# Antibody substitutions against CutA

The target is the bacterial divalent-cation tolerance protein CutA: MILVATTTPDRATADAIAAALVEQRLAACVQISGPITSVYRWEGAVETGQEWLCTAKTTAERWLEVERLVTELHPYETPELIATPITHASPVYAEWLREQVAESAGRSR

The starting antibody Fv, numbered sequentially along each chain, is: VH: EVQLVESGGGLVQPGGSLRLSCAASGFTDDNSYMHWVRQAPGKGLEWVAATYLGSGSTTYADSVKGRFTISADTSKNTAYLQMNSLRAEDTAVYYCARSNSDHIYAMEYWGQGTLVTVSS VL: DIQMTQSPSSLSASVGDRVTITCRASQSGRYKLAWYQQKPGKAPKLLIYSTSKLQSGVPSRFSGSRSGTDFTLTISSLQPEDFATYYCQQEGFPLTFGQGTKVEIK

The two are predicted to dock like this:
């Protein structure tokens, strides 16, 4: 299982990405946090901006589809899109998560 | 064939209201935005509002926030713009436009526009 | 809040000329950009999306590029049907258009 993070420049973009991932069964759920303050270097300068953080819970086998969908929906040329392993999860939640992203809802692993 | 057709434009007095409709046909999914974009006579394009058809989330230009409401009925393939508290500076041709799922922030499809005139 | 500054506001050129229109973002150029053509009395037509991708059905003489916060629409060999006004648009909310560039054919 993996946690996928991306940051968007506006809430409407975060809403669109989250909805698409859940509707297409590419993520079991997505939390939207924000606004957050982002500090980054761009074009040789350190910039500060407001963004929204999407955190999606899914499986490693869905990563390439998640990457493709998020890249298509993201307005940035170089969007943040990273994954970290979920090392531990409660058994009930882990079972539910895998069921939500199964290719035919609750079948095949 | 993809088509967008606006209706509901007309002459209205300042402070009045109008409801614009945008009938859509030929679209196959809801992973897109429906937009309203306006153009005052002899002026450039101004984005007004958007709704994400997959969730109904909305966003507005600052110039119309609190006065205009965008909505969509996906079962009827129709988007709406409810315009309240109209002002003379709202006079424009109003276009509806729609993105595609693979370039969601670019407006691939456009209607031919409907004229809204706000005048005493 | 991002503003898009388009230049020039108008230009005159001959058929066959290479035409360049620039759109500058007021902040970081992290967003992608779209380009539109609008002829008098018509709705805008999408030419370029995602900064440099040519929309289906648009002639290959149109191209888009970016350098930093400067975005460029290029018409490699101007044709009579390219007489129009051109707009850039930030691909992200708030969707912001440039003020337009009118291209006149001599």
């Amino acid at each position: 299982m993996i946690l996928v993070a991306t940051t968007t420049p506006d809430r409407a973009t975060a809403d669109a990405i989250a909805a698409a991932l859940v509707e297409q069964r590419l993520a079991a759920c997505v939390q939207i946090s924000g606004p957050i303050t982002s500090v980054y270097r761009w074009e040789g300068a350190v910039e500060t901006g407001q963004e929204w953080l999407c955190t999606a819970k899914t499986t490693a086998e869905r990563w390439l589809e998640v990457e493709r969908l998020v890249t298509e929906l993201h307005p940035y040329e170089t969007p943040e899109l990273i994954a970290t392993p979920i090392t531990h999860a409660s058994p009930v939640y882990a079972e539910w998560l895998r069921e939500q992203v199964a290719e035919s809802a609750g079948r095949s692993r | 064939e993809v088509q967008l057709v606006e209706s509901g434009g007309g002459l209205v007095q300042p402070g009045g209201s109008l409801r614009l409709s945008c009938a859509a046909s030929g679209f196959t999914d809801d992973n897109s935005y429906m937009h309203w974009v306006r153009q005052a006579p002899g002026k450039g394009l101004e984005w007004v509002a958007a709704t994400y058809l997959g969730s109904g989330s909305t966003t507005y230009a600052d110039s119309v926030k609190g006065r205009f409401t965008i909505s969509a009925d996906t079962s009827k393939n129709t988007a709406y713009l409810q315009m309240n508290s109209l002002r003379a500076e709202d006079t424009a041709v109003y276009y509806c436009a729609r993105s595609n799922s693979d370039h969601i922030y670019a407006m691939e499809y456009w209607g031919q526009g409907t004229l809204v005139t706000v005048s005493s | 809040d991002i503003q898009m500054t388009q230049s020039p506001s108008s230009l005159s050129a001959s058929v066959g000329d290479r035409v360049t229109i620039t759109c500058r973002a007021s902040q970081s150029g992290r967003y992608k950009l779209a380009w539109y053509q609008q002829k008098p009395g018509k709705a805008p037509k999408l030419l370029i999306y995602s900064t440099s991708k040519l929309q289906s059905g648009v002639p290959s003489r149109f191209s888009g590029s970016r350098s930093g916060t400067d975005f460029t629409l290029t018409i490699s060999s101007l044709q009579p049907e390219d007489f129009a006004t051109y707009y850039c648009q930030q691909e992200g909310f708030p969707l912001t258009f440039g003020q337009g560039t009118k291209v006149e054919i001599k």

Every structure and binding effect described here is a computational prediction rather than a measurement.

## 1. Heavy-chain N31F

Q: Heavy-chain N31 in CDR-H1 only grazes target Q24, L69 and L73. What does N31F do?

A: The score is about level, so the starting design remains the current lead. F31 rests against target E23, and heavy-chain S57 gains a hydrogen bond to target D15. An aromatic ring beside a charged residue probably buries little useful surface.

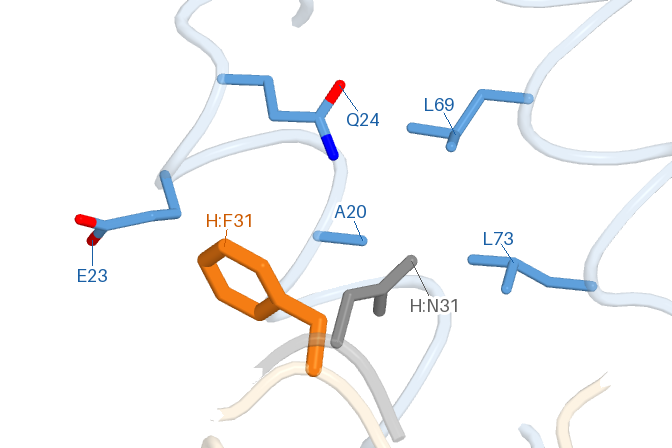
Heavy-chain N31F near target E23, Q24 and L73, with the old side chain gray, the new one orange and target residues blue. In every panel, a dashed line is a polar contact in that particular model; the discussion ignores those that don't recur across predictions.

## 2. Heavy-chain Y52R, light-chain E91S

Q: Heavy-chain Y52 in CDR-H2 lies against target A16, while light-chain E91 in CDR-L3 skims target P75. How do Y52R and E91S fare together?

A: Predicted binding hardly changes, and neither is kept. R52 forms a salt bridge with target E23, and S91 hydrogen-bonds to the target P75 backbone. Light-chain K32 and K53 add polar contacts, but heavy-chain I104 loses its packing against target L73. Gains and losses may cancel.

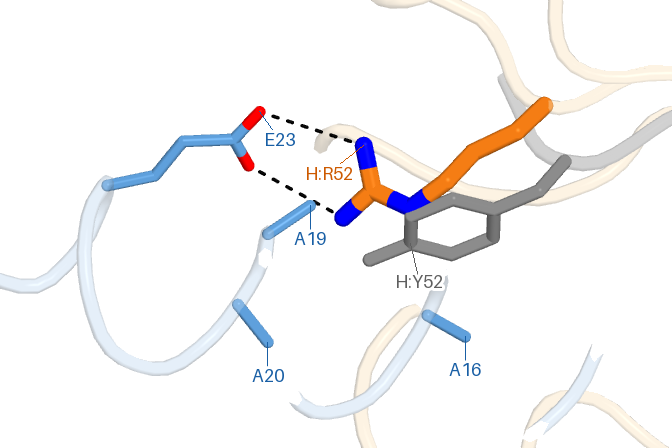
Heavy-chain Y52R with target A16, A19, A20 and E23.

## 3. Light-chain G29S and Y31N

Q: In CDR-L1, G29 brushes target W42, and Y31 packs against target P9, P75 and Y76. What follows from G29S with Y31N?

A: The mutant is a poorer predicted binder and is dropped. It cannot be placed reliably on the target. Asparagine probably cannot replace a broad ring against two prolines and a tyrosine, although the pair leaves the cause uncertain.

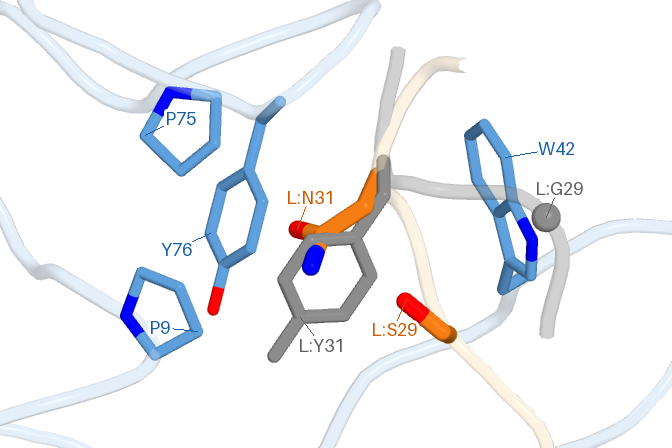
Light-chain G29S and Y31N with target P9, W42, P75 and Y76.

## 4. Heavy-chain S55R, light-chain Y31Q

Q: Heavy-chain S55 in CDR-H2 has slight contact with target A19, and light-chain Y31 covers target P9, P75 and Y76. What happens with S55R and Y31Q?

A: The modelled interface deteriorates sharply, and the current lead stands. No dependable binding position emerges. Glutamine is longer than asparagine but still lacks a flat, nonpolar face; the bulky arginine may also contribute.

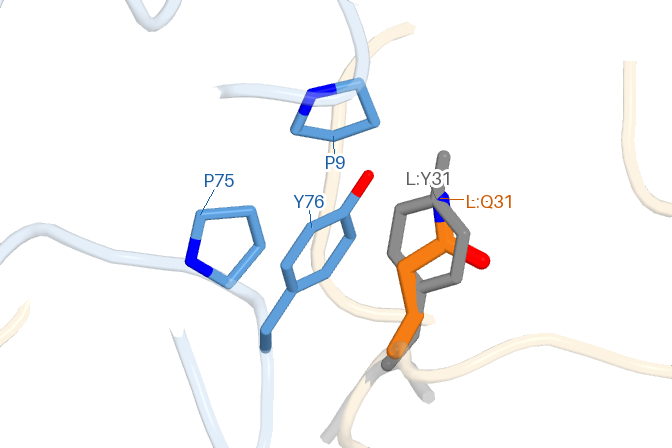
Light-chain Y31Q with target P9, P75 and Y76.

## 5. Light-chain S28Y and K32Y

Q: In CDR-L1, S28 leans on target W42. K32 lies along target P75, Y76 and E77, hydrogen-bonding to the backbone of target H74 and P75. What do S28Y and K32Y bring?

A: By the score this mutant is far inferior, so it is discarded. Its placement is uncertain. Either ring might crowd the loop, and tyrosine lacks the positive charge that likely suits lysine to backbone carbonyls near an acidic residue.

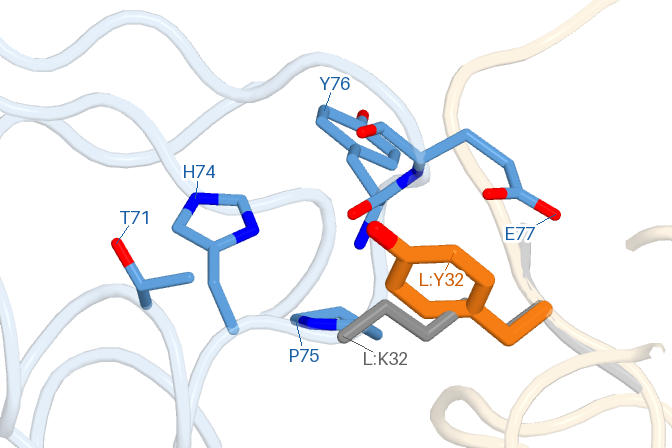
Light-chain K32Y, laid onto the earlier design's pose, with target T71, H74, P75, Y76 and E77.

## 6. Light-chain T51R

Q: Light-chain T51 in CDR-L2 hydrogen-bonds to target E77. Does T51R change predicted binding?

A: It makes little difference and is not adopted. R51 packs against target E77 and forms a salt bridge with it. The cost of desolvating the charges and fixing a long side chain may offset that attraction.

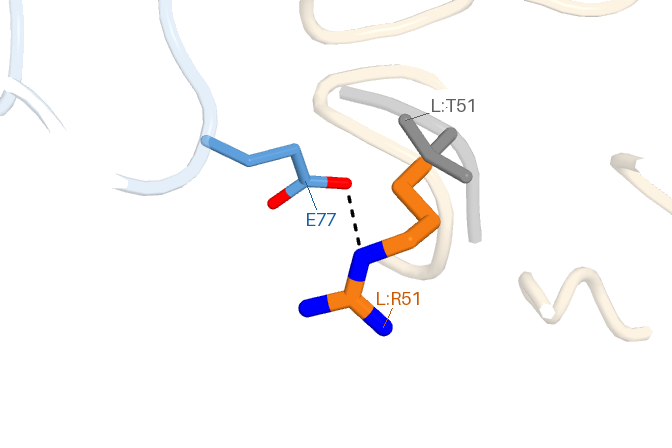
Light-chain T51R with target E77.

## 7. Heavy-chain Y105H

Q: Heavy-chain Y105 in CDR-H3 packs against target L73 and P75, and hydrogen-bonds to target T13 and the L73 backbone. What is the effect of Y105H?

A: The mutant is a better predicted binder and becomes the current lead. H105 keeps both hydrogen bonds and now packs against target T13 and P75. Heavy-chain Y33 gains contacts with target A12 and T13, and heavy-chain Y52 with target D15, while heavy-chain T59 leaves target A12. The smaller polar ring may let the heavy chain settle more snugly against this helix.

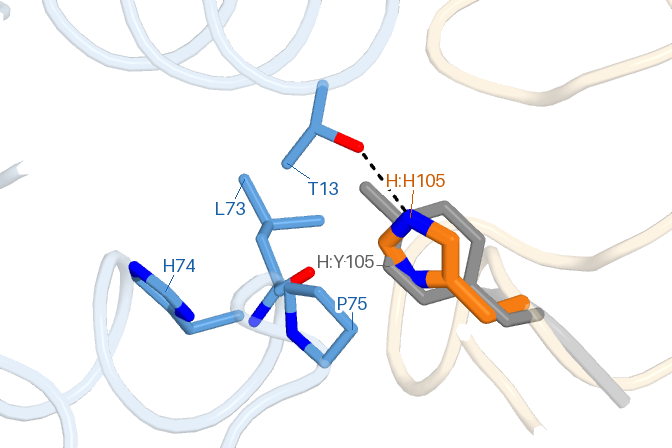
Heavy-chain Y105H with target T13, L73, H74 and P75.

## 8. Light-chain Y31L and F93Y

Q: Light-chain Y31 sits against target P9, P75 and Y76, and F93 in CDR-L3 against target D10. How does the pair Y31L and F93Y perform?

A: Predicted binding is far poorer, and both are left behind. The model finds no convincing arrangement of the complex. Leucine is nonpolar but not flat, so ring shape may matter at position 31, though the added hydroxyl at 93 could share responsibility.

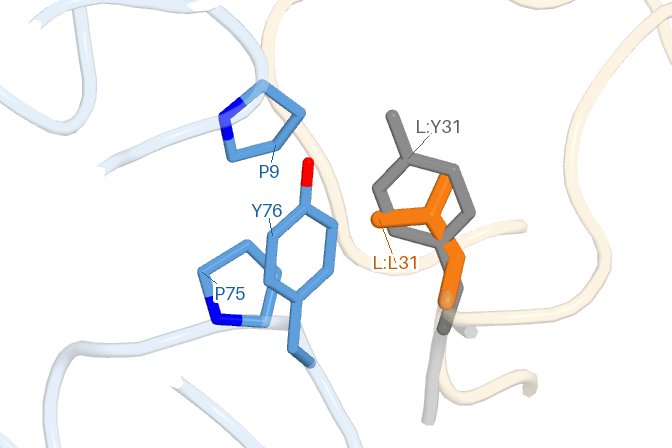
Light-chain Y31L with target P9, P75 and Y76.

## 9. Heavy-chain D102S, light-chain G29S

Q: Heavy-chain D102 in CDR-H3 grazes target E72, as light-chain G29 does target W42. What comes of D102S with G29S?

A: The modelled interface improves, and both substitutions join Y105H in the current lead. The serines make only faint contact, S102 with target E72 and L73, and S29 with target W42, so contacts do not explain the gain. Removing a negative charge near target E72 may ease repulsion, but neither change is isolated. G29S is tolerated here, which points toward Y31N as the problem in mutant 3.

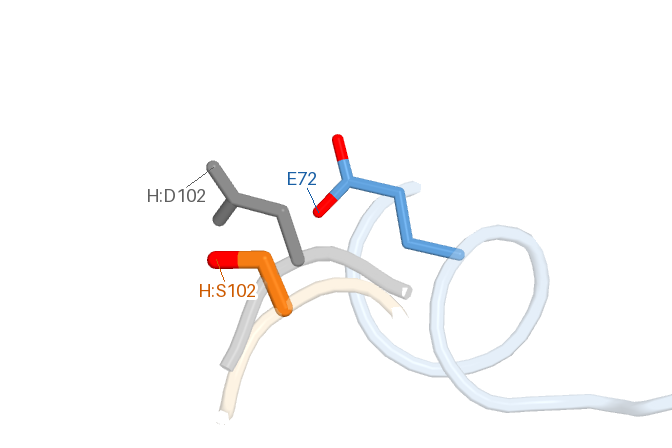
Heavy-chain D102S with target E72.

## 10. Light-chain S28M and T51W

Q: Light-chain S28 now hydrogen-bonds to target W42 and E43, and T51 to target E77. What results from S28M and T51W?

A: The mutant is markedly inferior by the score and is set aside. M28 lies against target E43 and W51 against target E77, but the hydrogen bonds at both positions vanish. Light-chain R30 gains one to target Y76. Large nonpolar groups probably make poor partners for these glutamates.

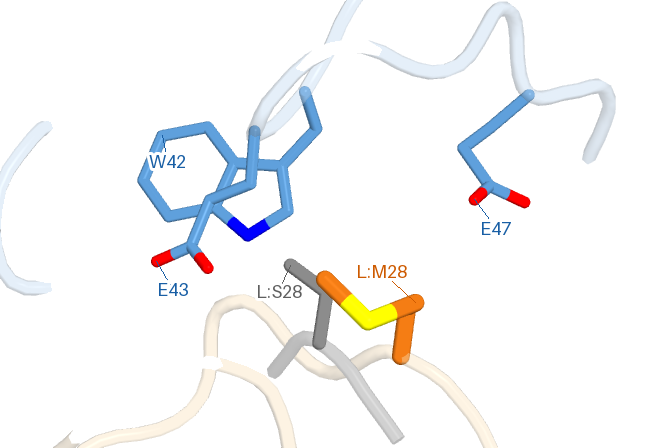
Light-chain S28M with target W42, E43 and E47.

## 11. Heavy-chain Y33F and Y52R

Q: Heavy-chain Y33 in CDR-H1 packs against target A12 and hydrogen-bonds to the target T13 backbone, while Y52 contacts target D15 and A16. What do Y33F and Y52R do?

A: This is a better predicted binder, and the current lead takes both. F33 gives up the hydrogen bond but covers target A12 and A16. R52 packs against target A16 and forms a salt bridge with target E23. Light-chain F93 gains target A12, while heavy-chain S55 loses a hydrogen bond to target D15. A nonpolar ring plausibly suits the alanines, but since Y52R also appeared in a neutral pair, the credit cannot be divided.

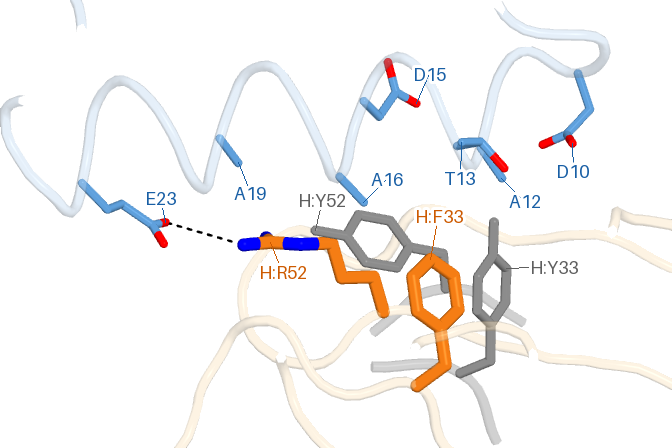
Heavy-chain Y33F and Y52R with target A12, T13, D15, A16 and E23.

## 12. Heavy-chain R52T, light-chain R30V

Q: Heavy-chain R52 contacts target A16 and E23. Light-chain R30 in CDR-L1 packs against target Y40, W42 and Y76, forms a salt bridge with target E51 and shares a backbone hydrogen bond with target E77. What happens with R52T and R30V?

A: The modelled interface deteriorates severely, leaving the current lead in place. No reliable pose is found. Valine has neither arginine's reach across the aromatic rings nor its charge, making R30V the likelier cause, although R52T is not excluded.

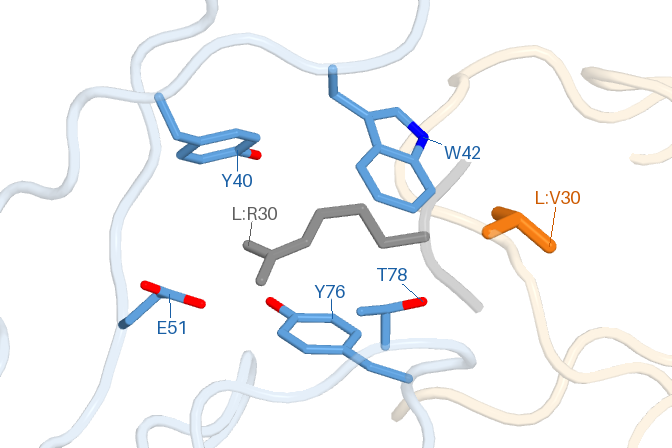
Light-chain R30V, laid onto the earlier design's pose, with target Y40, W42, E51 and Y76.

## 13. Heavy-chain I104G

Q: Heavy-chain I104 in CDR-H3 now only brushes target A16 and L73. What does I104G change?

A: Predicted binding is poorer, so isoleucine stays. G104 makes a backbone hydrogen bond with target E72, heavy-chain S101 gains target L73, and heavy-chain N31 gains target A20. However, heavy-chain H105 loses its packing against target T13 and P75. Glycine may let the loop rearrange at its neighbor's expense.

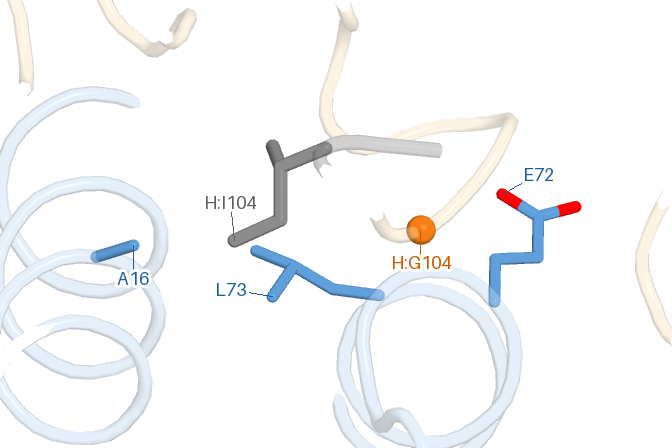
Heavy-chain I104G with target A16, E72 and L73.

## 14. Heavy-chain R52P and I104V

Q: Heavy-chain R52 packs against target A16 and pairs with target E23, while I104 skims target A16 and L73. How do R52P and I104V fare?

A: The score is much the same, and the current lead is retained. P52 has no lasting target contact, and V104 grazes target L73. Heavy-chain F33 loses target A12, while heavy-chain S57 gains a backbone hydrogen bond to target D15. The salt bridge appears dispensable, and branched valine may support the loop as isoleucine does.

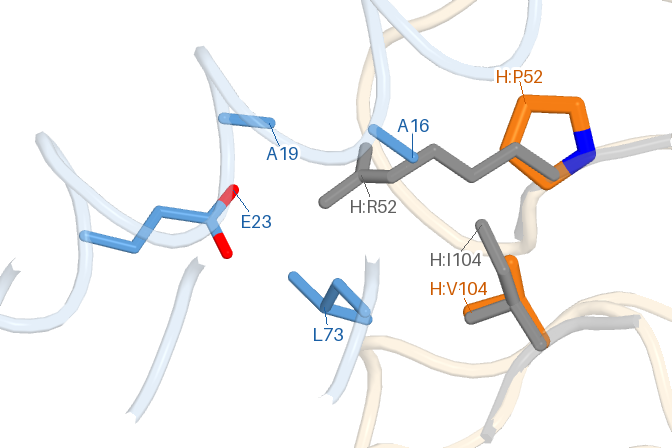
Heavy-chain R52P and I104V with target A16, A19, E23 and L73.

## 15. Heavy-chain S102N, light-chain K32W

Q: Heavy-chain S102 lightly contacts target E72 and L73. Light-chain K32 lies along target P75 to E77 and hydrogen-bonds to the backbone of target T71, H74 and P75. What follows from S102N with K32W?

A: The mutant is inferior by the score and is not kept. N102 makes the same faint contacts. W32 retains the packing and the P75 bond, but trades the bonds to target T71 and H74 for one to the target Y76 backbone. Light-chain T51 also loses its bond to target E77. Losing lysine's charged tip is the likelier cause, though it is not tested alone.

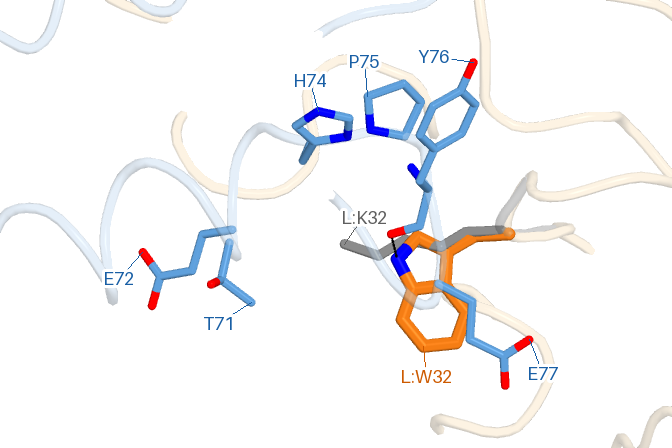
Light-chain K32W with target T71, H74, P75, Y76 and E77.

## What the predictions favor

The best design is mutant 11, a far better predicted binder than the start, with a confidently modelled interface. It carries heavy-chain Y33F, Y52R, D102S and Y105H, and light-chain G29S.

Its sequence is: VH: EVQLVESGGGLVQPGGSLRLSCAASGFTDDNSFMHWVRQAPGKGLEWVAATRLGSGSTTYADSVKGRFTISADTSKNTAYLQMNSLRAEDTAVYYCARSNSSHIHAMEYWGQGTLVTVSS VL: DIQMTQSPSSLSASVGDRVTITCRASQSSRYKLAWYQQKPGKAPKLLIYSTSKLQSGVPSRFSGSRSGTDFTLTISSLQPEDFATYYCQQEGFPLTFGQGTKVEIK

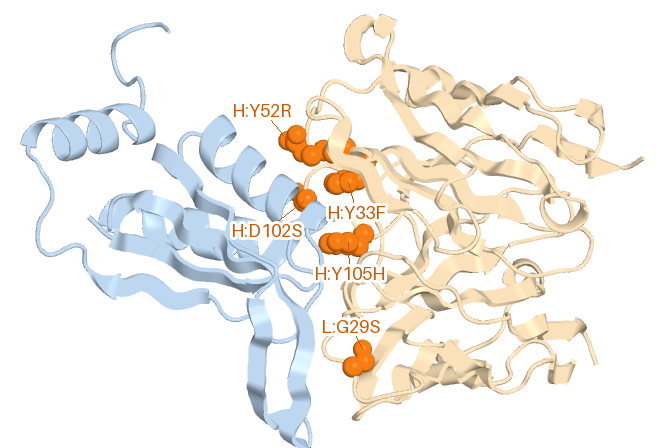
The final complex, with the target pale blue, the binder pale orange and side chains that differ from the start as orange spheres.

CDR-L1 appears to anchor the interface. The predictions favor light-chain R30 across target Y40, W42 and Y76 with its charge at E51, an aromatic light-chain Y31 against target P9, P75 and Y76, and light-chain K32 at the backbone of target T71 and H74. Polar side chains suit light-chain positions 28 and 51, beside target E43 and E77. This evidence comes mostly from paired substitutions.

On the heavy chain, the clearest preference is for the compact polar ring of H105 between target T13 and P75, with a branched residue at 104. F33 over target A12 and A16 and an uncharged S102 near target E72 each belong to a favored pair.

The predictions argue against removing the light-chain Y31 ring or R30, placing bulky uncharged groups at light-chain 28 or 32, and putting glycine at heavy-chain 104. Extra salt bridges to target E23 or E77 do not reliably improve predicted binding.